A histidine set in a loop between a glycine and a proline is the landmark of this site on the tripartite motif-containing protein 2-like of Saccostrea cucullata. The binder is an antibody Fv, with its heavy chain (HC) and light chain (LC) each numbered sequentially.

Target: MCENRNLDICGADCEAQAVVVVNQAGTPQFKYTGHPSTTKEEKFYPHGITTDSQSLILIADYYNKSVHIIDQDGQFLRFINKCDLENPWSLCVDTRDNLFVAENMSCKVKKIKYL

Starting design: VH: QVQLQQSDAELVKPGASVKISCKASGYKYTIFIMHWVKQKPEQGLEWIGYIESVDGDTKYNEKFKGKATLTADKSSSTAYMQLNSLTSEDSAVYFCKMWHGYYWGQGTTLTVSS VL: DIVMTQSQKFMSTSLGNRVSVTCKASQNIGSYLAWFQQKPGQSPKTLIYSASRRQSGVPDRFTGSGSGTDFTLTINNVQSEDLAEYFCQQDYSLPFTFGGGTKLEIK

Co-folded model of the target and the binder:
């Protein structure tokens, strides 16, 4: 779970295969279930979730070995899928908008320039 | 208030090349994915391909491989499509479309005339 | 390639009526479908994305429905400005193909 710059709360629910975004009162804003057009048809498995200084939402997708980037309204912006990610698990963004992705099986952390 | 401004209409001879530009303004992010679409009179729309500005990665409709070359300049928020070896079948209106936000450019009319 | 079929090339209606434009995909595309409106001499305008999500600034009389292979754009309370051609497009699988279009006329 994380709080975005617009004060919305973002939660990954891997059982529901979705990211759910609510406002501070808990009112649902949207649900994001992945974007299959440029990936293999794997189950959307969101785990790690974070936001950046531009209110973008970054989502680690374990099975698709990728990071999804969507805007604060849930619209798809891009994937990060060319960094040889091995089961991306958790992630954070530093104050300079550098993305750090922790990989579950390899126990590695990768630094990614995504902007 | 996001606008995609395309370059002006072109009238060219067969065998020439043309480069159509699409500049994004009012868009708050530094990266984009830009699609290109062809429309001939009384015909439908055809998807040509897209380019990711972050790394220059492209995907093409097989029908347009060798015909179209997509490039982007992230620093100027501009995408380009070059069309090569032009024939009358390339005469059409060409649109850019940004994937994020679903913005459309105004279109660029290309006329290939002998 | 996924073939998108809009079986009705022309439709005619009267102001205030309800009209439905259909689009059929040759395979299951989930909800990865968009609807566009194109008025004569203009660029397309996005109405609906993800099968049912209305683009910002689009009147609520435009609704999208369906999933899998059968999709519908419904225009309630048709207005004179709705005279246009309507296209569907799938963004499920490359290449991202369009339907053939449906021209809406107002009597």
């Amino acid at each position: 779970m994380c709080e975005n710059r617009n004060l919305d709360i973002c939660g990954a629910d891997c059982e529901a295969q979705a990211v759910v975004v609510v406002n501070q009162a808990g009112t649902p804003q949207f649900k994001y279930t992945g974007h299959p057009s440029t990936t293999k048809e794997e189950k959307f498995y969101p785990h790690g979730i974070t936001t950046d200084s531009q209110s973008l939402i970054l989502i680690a997708d374990y099975y698709n070995k990728s990071v999804h980037i969507i805007d604060q309204d849930g619209q798809f912006l891009r994937f990060i899928n060319k960094c040889d990610l091995e089961n991306p698990w958790s992630l954070c963004v530093d104050t300079r908008d550098n993305l750090f992705v922790a990989e579950n099986m390899s126990c590695k952390v990768k630094k990614i320039k995504y902007l | 208030q996001v606008q995609l401004q395309q370059s002006d209409a072109e009238l060219v001879k067969p065998g020439a090349s043309v480069k159509i530009s699409c500049k994004a303004s009012g868009y708050k992010y530094t990266i984009f994915i830009m699609h290109w679409v062809k429309q001939k009179p009384e015909q439908g729309l055809e998807w040509i391909g897209y380019i990711e500005s972050v790394d220059g990665d492209t995907k093409y409709n097989e029908k347009f491989k060798g015909k179209a070359t997509l490039t982007a300049d992230k620093s100027s928020s501009t995408a380009y499509m070059q069309l090569n070896s032009l024939t009358s079948e390339d005469s059409a209106v060409y649109f850019c479309k940004m994937w994020h936000g679903y913005y459309w450019g105004q279109g660029t009319t290309l006329t290939v005339s002998s | 390639d996924i073939v998108m079929t809009q079986s009705q090339k022309f439709m005619s209606t009267s102001l205030g009526n309800r009209v439905s434009v259909t689009c059929k995909a040759s395979q299951n595309i989930g909800s990865y479908l968009a609807w566009f409106q194109q008025k004569p001499g203009q660029s397309p305008k996005t109405l609906i994305y993800s099968a049912s999500r209305r683009q910002s600034g689009v009147p609520d009389r435009f609704t999208g429905s369906g999933s899998g292979t059968d999709f519908t754009l419904t225009i309630n309370n048709v207005q004179s400005e709705d005279l246009a051609e309507y296209f569907c497009q799938q963004d499920y699988s490359l290449p991202f193909t369009f339907g053939g279009g449906t021209k809406l006329e107002i009597k």

At the outset, that histidine, target H35, lies against HC W99 and LC Y32. CDR-H1 covers the target's L56, L77 and L115, CDR-H2 offers acidic side chains to its K82, and CDR-H3 reaches its D71, Q75 and F76. Nothing here is measured: structures are modelled, and every effect on binding is a computed judgment of the predicted interface. Each trial is compared with the template, the best design up to that point.

## Trial 1: HC 29 and 50

What happens when two tyrosines change together, in HC Y29F/Y50T? The variant scores far below the template. Y29, in CDR-H1, rests on target Q54, L56 and L77, while Y50, in CDR-H2, has no steady contact. The variant cannot be placed on the target with confidence, so we cannot tell whether the missing hydroxyl at 29 or the missing ring at 50 matters more.

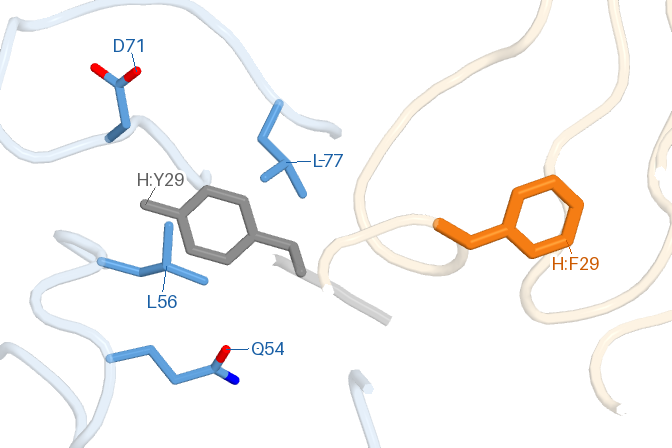
HC Y29F, laid onto the earlier pose near target Q54, L56, D71 and L77, with the old side chain gray, the new one orange and target residues blue. In every panel, a dashed line is a polar contact in that particular model; a bond that most other predictions lack is treated as absent in the text.

## Trial 2: HC 31

What does removing one carbon do, in HC I31V? It is predicted to tighten binding, and V31 enters the template. In CDR-H1, isoleucine touches target L77, R78 and L115; valine keeps only L115. Elsewhere, LC Y32 gains a hydrogen bond to target T33. Perhaps the smaller side chain lets the whole Fv settle more comfortably.

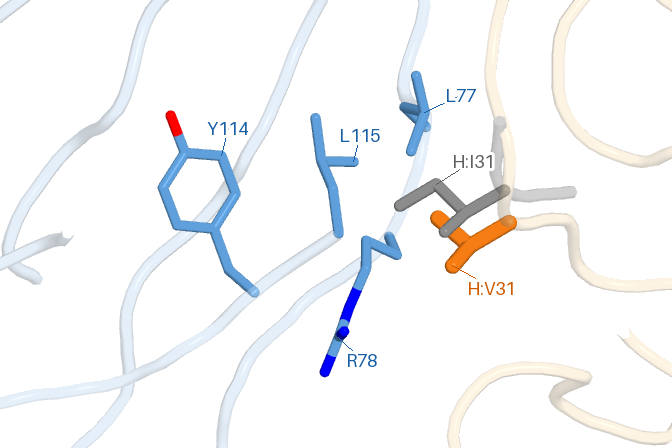
HC I31V beside target L77, R78, Y114 and L115.

## Trial 3: HC 33

And if a nearby isoleucine is trimmed, with HC I33A? This design is predicted to bind more weakly. I33 packs against target F76 and R78, whereas alanine holds no steady contact, probably because a methyl group cannot span the gap. HC W99 gains a hydrogen bond to target H35, but HC E52 loses its salt bridge to target K82, and LC Y92 leaves target P36.

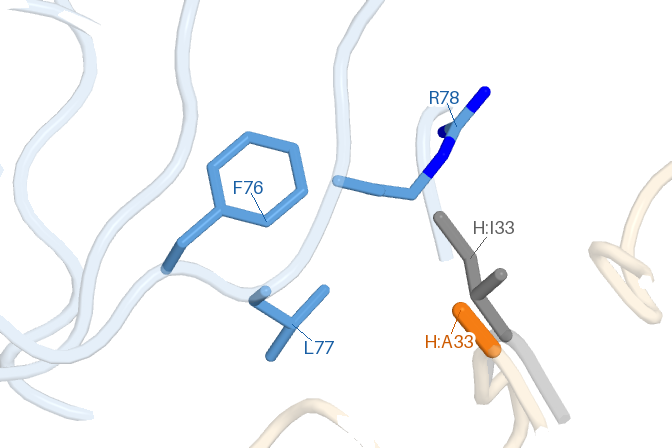
HC I33A near target F76, L77 and R78.

## Trial 4: HC 52

Can an amide stand in for an acid, as in HC E52Q? The variant falls far below the template. E52, in CDR-H2, forms a salt bridge with target K82, and with glutamine no reliable pose emerges. Since the two side chains are nearly the same shape, the lost charge is the likely cause.

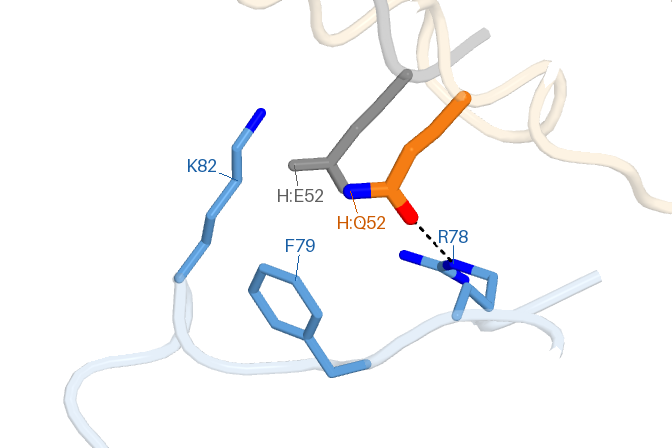
HC E52Q near target R78, F79 and K82.

## Trial 5: LC 92

How does CDR-L3 respond to LC Y92K? The variant scores level with the template, so the tyrosine stays. Lysine lies against target P36 just as tyrosine does, suggesting that a chain of methylenes serves as well as a ring here. LC Y32 meanwhile gives up its hydrogen bond to target T33 and gains packing on H35.

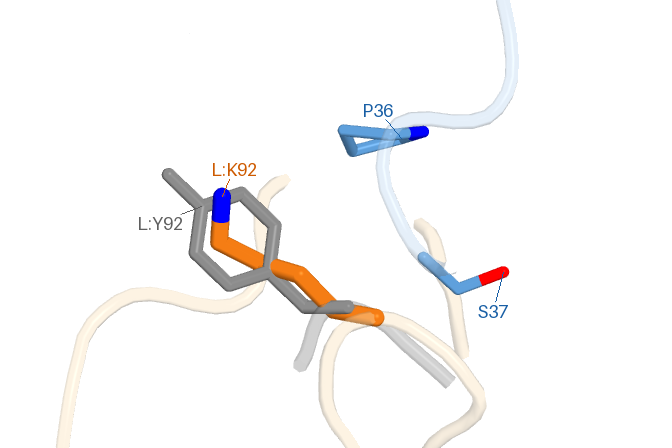
LC Y92K beside target P36 and S37.

## Trial 6: LC 32 and 92

What about the pair LC Y32W/Y92M? It scores above the template, and both substitutions carry forward. In CDR-L1, Y32 hydrogen-bonds to target T33 and the G34 backbone and touches P36. Tryptophan gives up those bonds and lies across G34, H35 and P36. M92 keeps the P36 contact, and HC K28 now meets target Q54. A broad indole plausibly suits this loop, though neither substitution is tested alone.

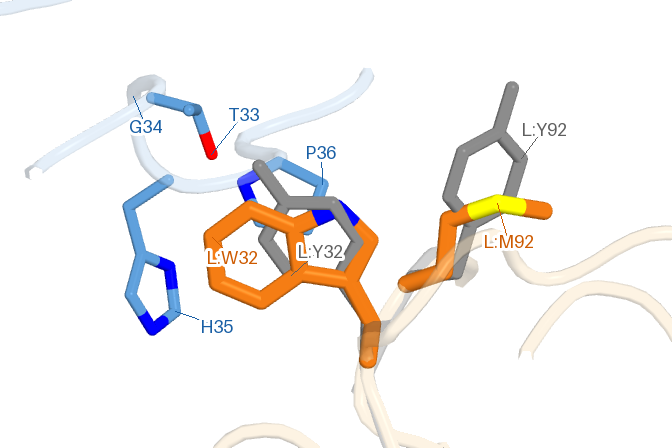
LC Y32W/Y92M at target T33, G34, H35 and P36.

## Trial 7: LC 91

Does the charge removed by LC D91N matter? Predicted binding weakens. D91, in CDR-L3, only grazes target H35 and P36, and asparagine grazes P36 alone. Such faint contacts do little to explain the drop.

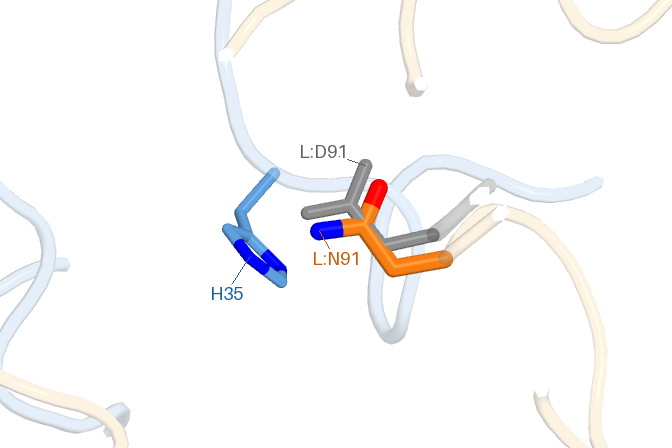
LC D91N near target H35.

## Trial 8: HC 27, isoleucine

What follows from HC Y27I, in CDR-H1? The design scores far below the template. Y27 merely brushes target L77, yet with isoleucine the modelled complex has no dependable pose. Direct contact cannot account for so large a change.

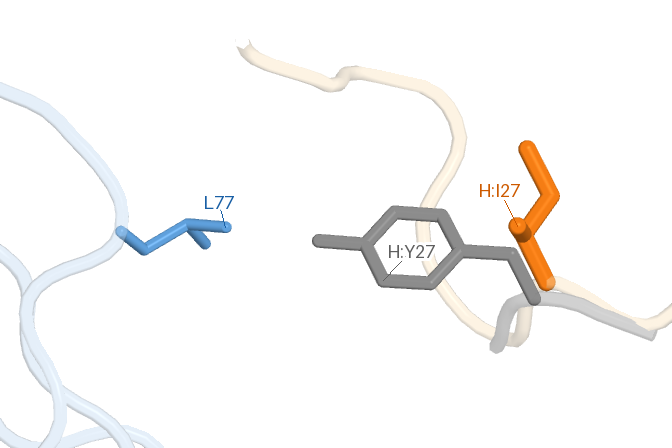
HC Y27I near target L77.

## Trial 9: HC 27, valine

How does the smaller side chain of HC Y27V fare? It is predicted to bind much more weakly than the template. Valine loses the light touch on target L77, and over in CDR-H3, HC Y102 comes away from target Q75. The effect seems to travel beyond the substituted position.

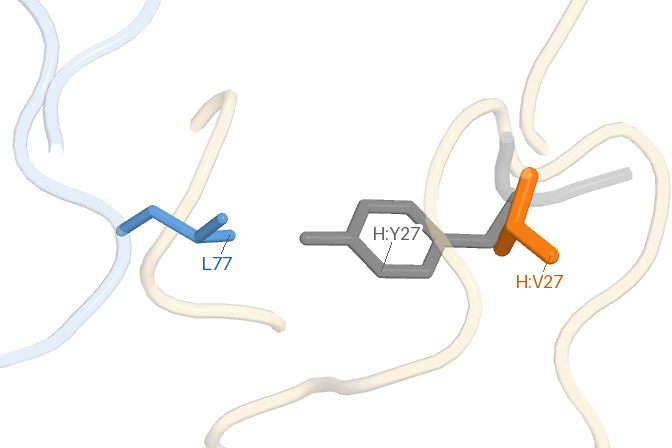
HC Y27V near target L77.

## Trial 10: HC 27, glutamine

And a polar residue, with HC Y27Q? This too lands far below the template. Glutamine makes no steady contact. LC Y49 gains a hydrogen bond to target Q75, but HC K28 stops packing on target Q54 and HC H100 on target F76. With both branched and polar replacements faring badly, we can infer that the tyrosine helps shape the loops around it.

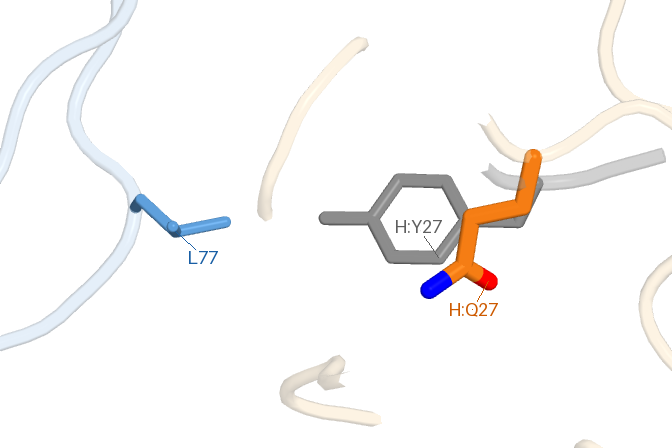
HC Y27Q near target L77.

## Trial 11: HC 57 and 101

What does added bulk in two loops do, in HC D57E/G101Y? The pair scores far below the template. D57 forms a salt bridge with target K82, and the G101 backbone hydrogen-bonds to target Q75; the variant's position on the target is uncertain. A longer acid might misplace its charge, or tyrosine might crowd CDR-H3, but this trial cannot separate the two.

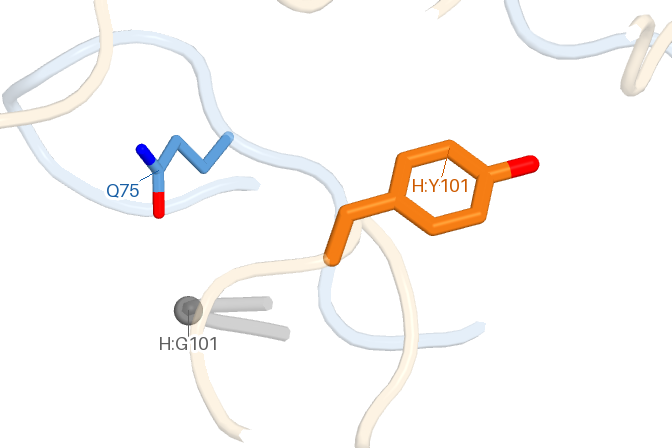
HC G101Y, laid onto the earlier pose near target Q75.

## Trial 12: HC 28 and LC 32

Where does HC K28Q together with LC W32M leave us? Predicted binding is weaker. K28 packs on target Q54 and hydrogen-bonds to its backbone, while the shorter glutamine hardly reaches it. Methionine only skims target G34, H35 and P36, which the flat indole covers. Both contacts thin out, so either substitution could be responsible.

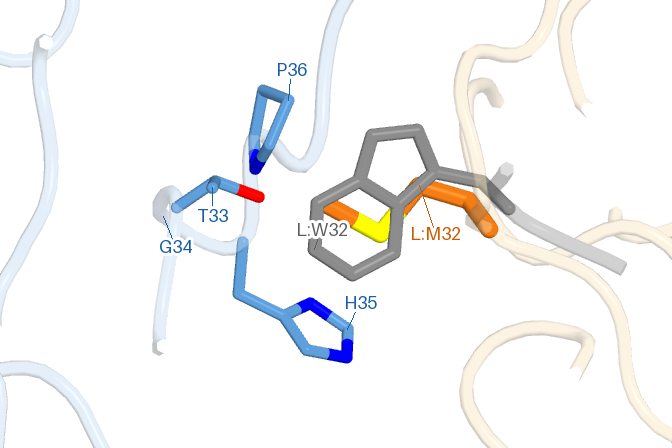
LC W32M at target T33, G34, H35 and P36.

## Trial 13: HC 99

What if an acid replaces a large aromatic in CDR-H3, through HC W99E? The variant is predicted to bind more tightly and becomes the template. Like tryptophan, glutamate hydrogen-bonds to target H35 and packs on F76, though it no longer packs on H35. HC G101 and LC Y49 also lose contacts with target Q75, and LC M92 with target P36. A carboxylate may be a better partner for the histidine, but the contacts alone do not explain the gain.

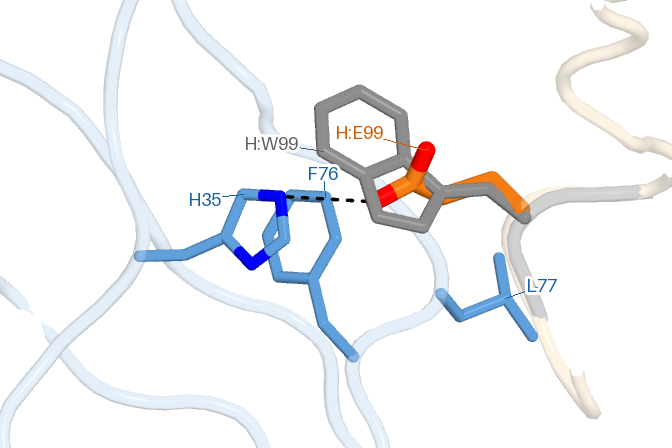
HC W99E beside target H35, F76 and L77.

## Trial 14: HC 102

Does ring size count in HC Y102H? The prediction is essentially unchanged, and Y102 remains. Tyrosine rests on target Q75, which histidine scarcely touches, while the HC G101 backbone regains its hydrogen bond to that glutamine. One contact may offset the other.

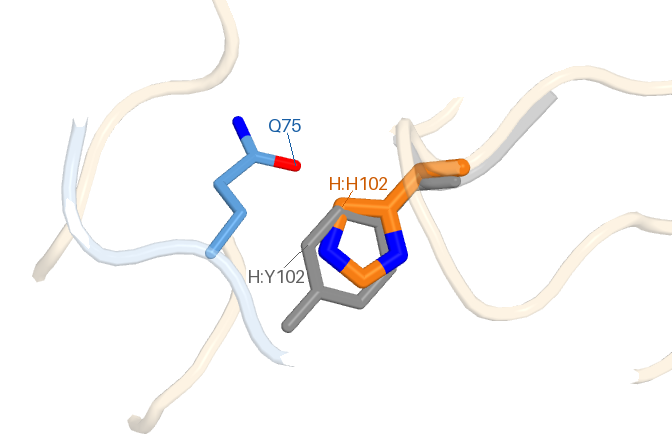
HC Y102H beside target Q75.

## Trial 15: LC 91

What does LC D91N do in the present template? This time it scores about the same, and is not adopted. Aspartate brushes target P36, and asparagine brushes H35 and P36. The earlier penalty may depend on the surroundings, which now include another acid near target H35, HC E99.

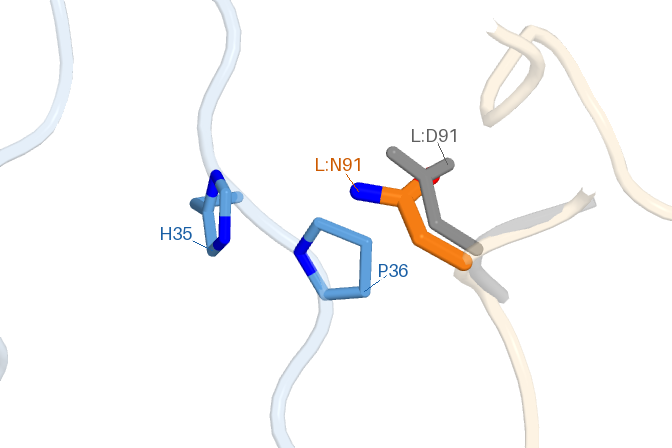
LC D91N near target H35 and P36.

## Trial 16: HC 99 and 100

How do two aromatics behave in CDR-H3, with HC E99W/H100Y? They score below the template. W99 restores packing on target H35, and Y100 keeps histidine's hydrogen bond to target D71 but loses F76. LC D91 gains packing on target P36, while HC K28, Y50 and D55 lose contacts with target Q54, T38 and K82 respectively. The bulk may shift the Fv; since this undoes a favorable substitution, Y100 cannot be judged separately.

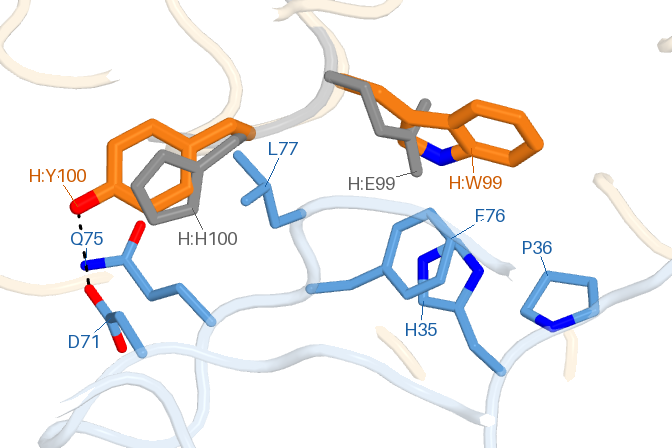
HC E99W/H100Y among target H35, P36, D71, Q75, F76 and L77.

## What the target asks for

The best design comes from trial 13 and carries HC I31V/W99E and LC Y32W/Y92M. It scores far above the starting design, with a confidently predicted interface.

Its sequence is: VH: QVQLQQSDAELVKPGASVKISCKASGYKYTVFIMHWVKQKPEQGLEWIGYIESVDGDTKYNEKFKGKATLTADKSSSTAYMQLNSLTSEDSAVYFCKMEHGYYWGQGTTLTVSS VL: DIVMTQSQKFMSTSLGNRVSVTCKASQNIGSWLAWFQQKPGQSPKTLIYSASRRQSGVPDRFTGSGSGTDFTLTINNVQSEDLAEYFCQQDMSLPFTFGGGTKLEIK

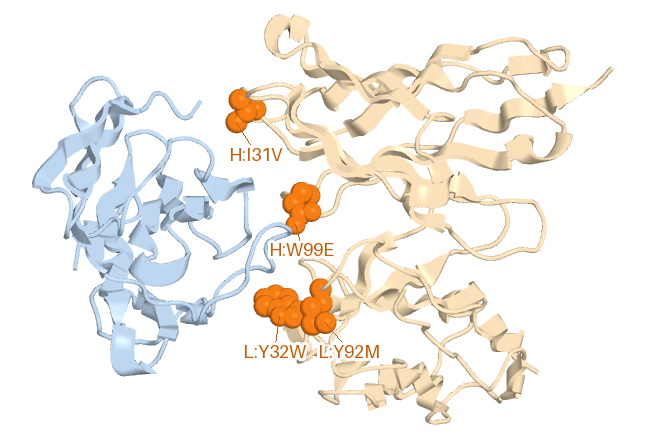
The final complex, with the target pale blue, the binder pale orange and side chains that differ from the start as orange spheres.

Around target H35, the predictions favor glutamate at HC 99 and a broad ring at LC 32, the latter tested only in paired substitutions. At target K82 they favor acids: HC E52 above all, accompanied by D55 and D57. Target L115 suits a compact valine at HC 31, while target R78 is better met by isoleucine than alanine at HC 33.

The modelled interface also rests on HC Y29 against target L56 and L77, HC K28 at target Q54, HC Y50 at target T38 and HC H100 at target D71, although none is varied alone. LC 92 and HC 102 appear more tolerant.

The predictions argue against neutralizing HC E52, cutting HC I33 back to alanine, or putting a branched aliphatic or glutamine in place of HC Y27, however little that tyrosine touches the target.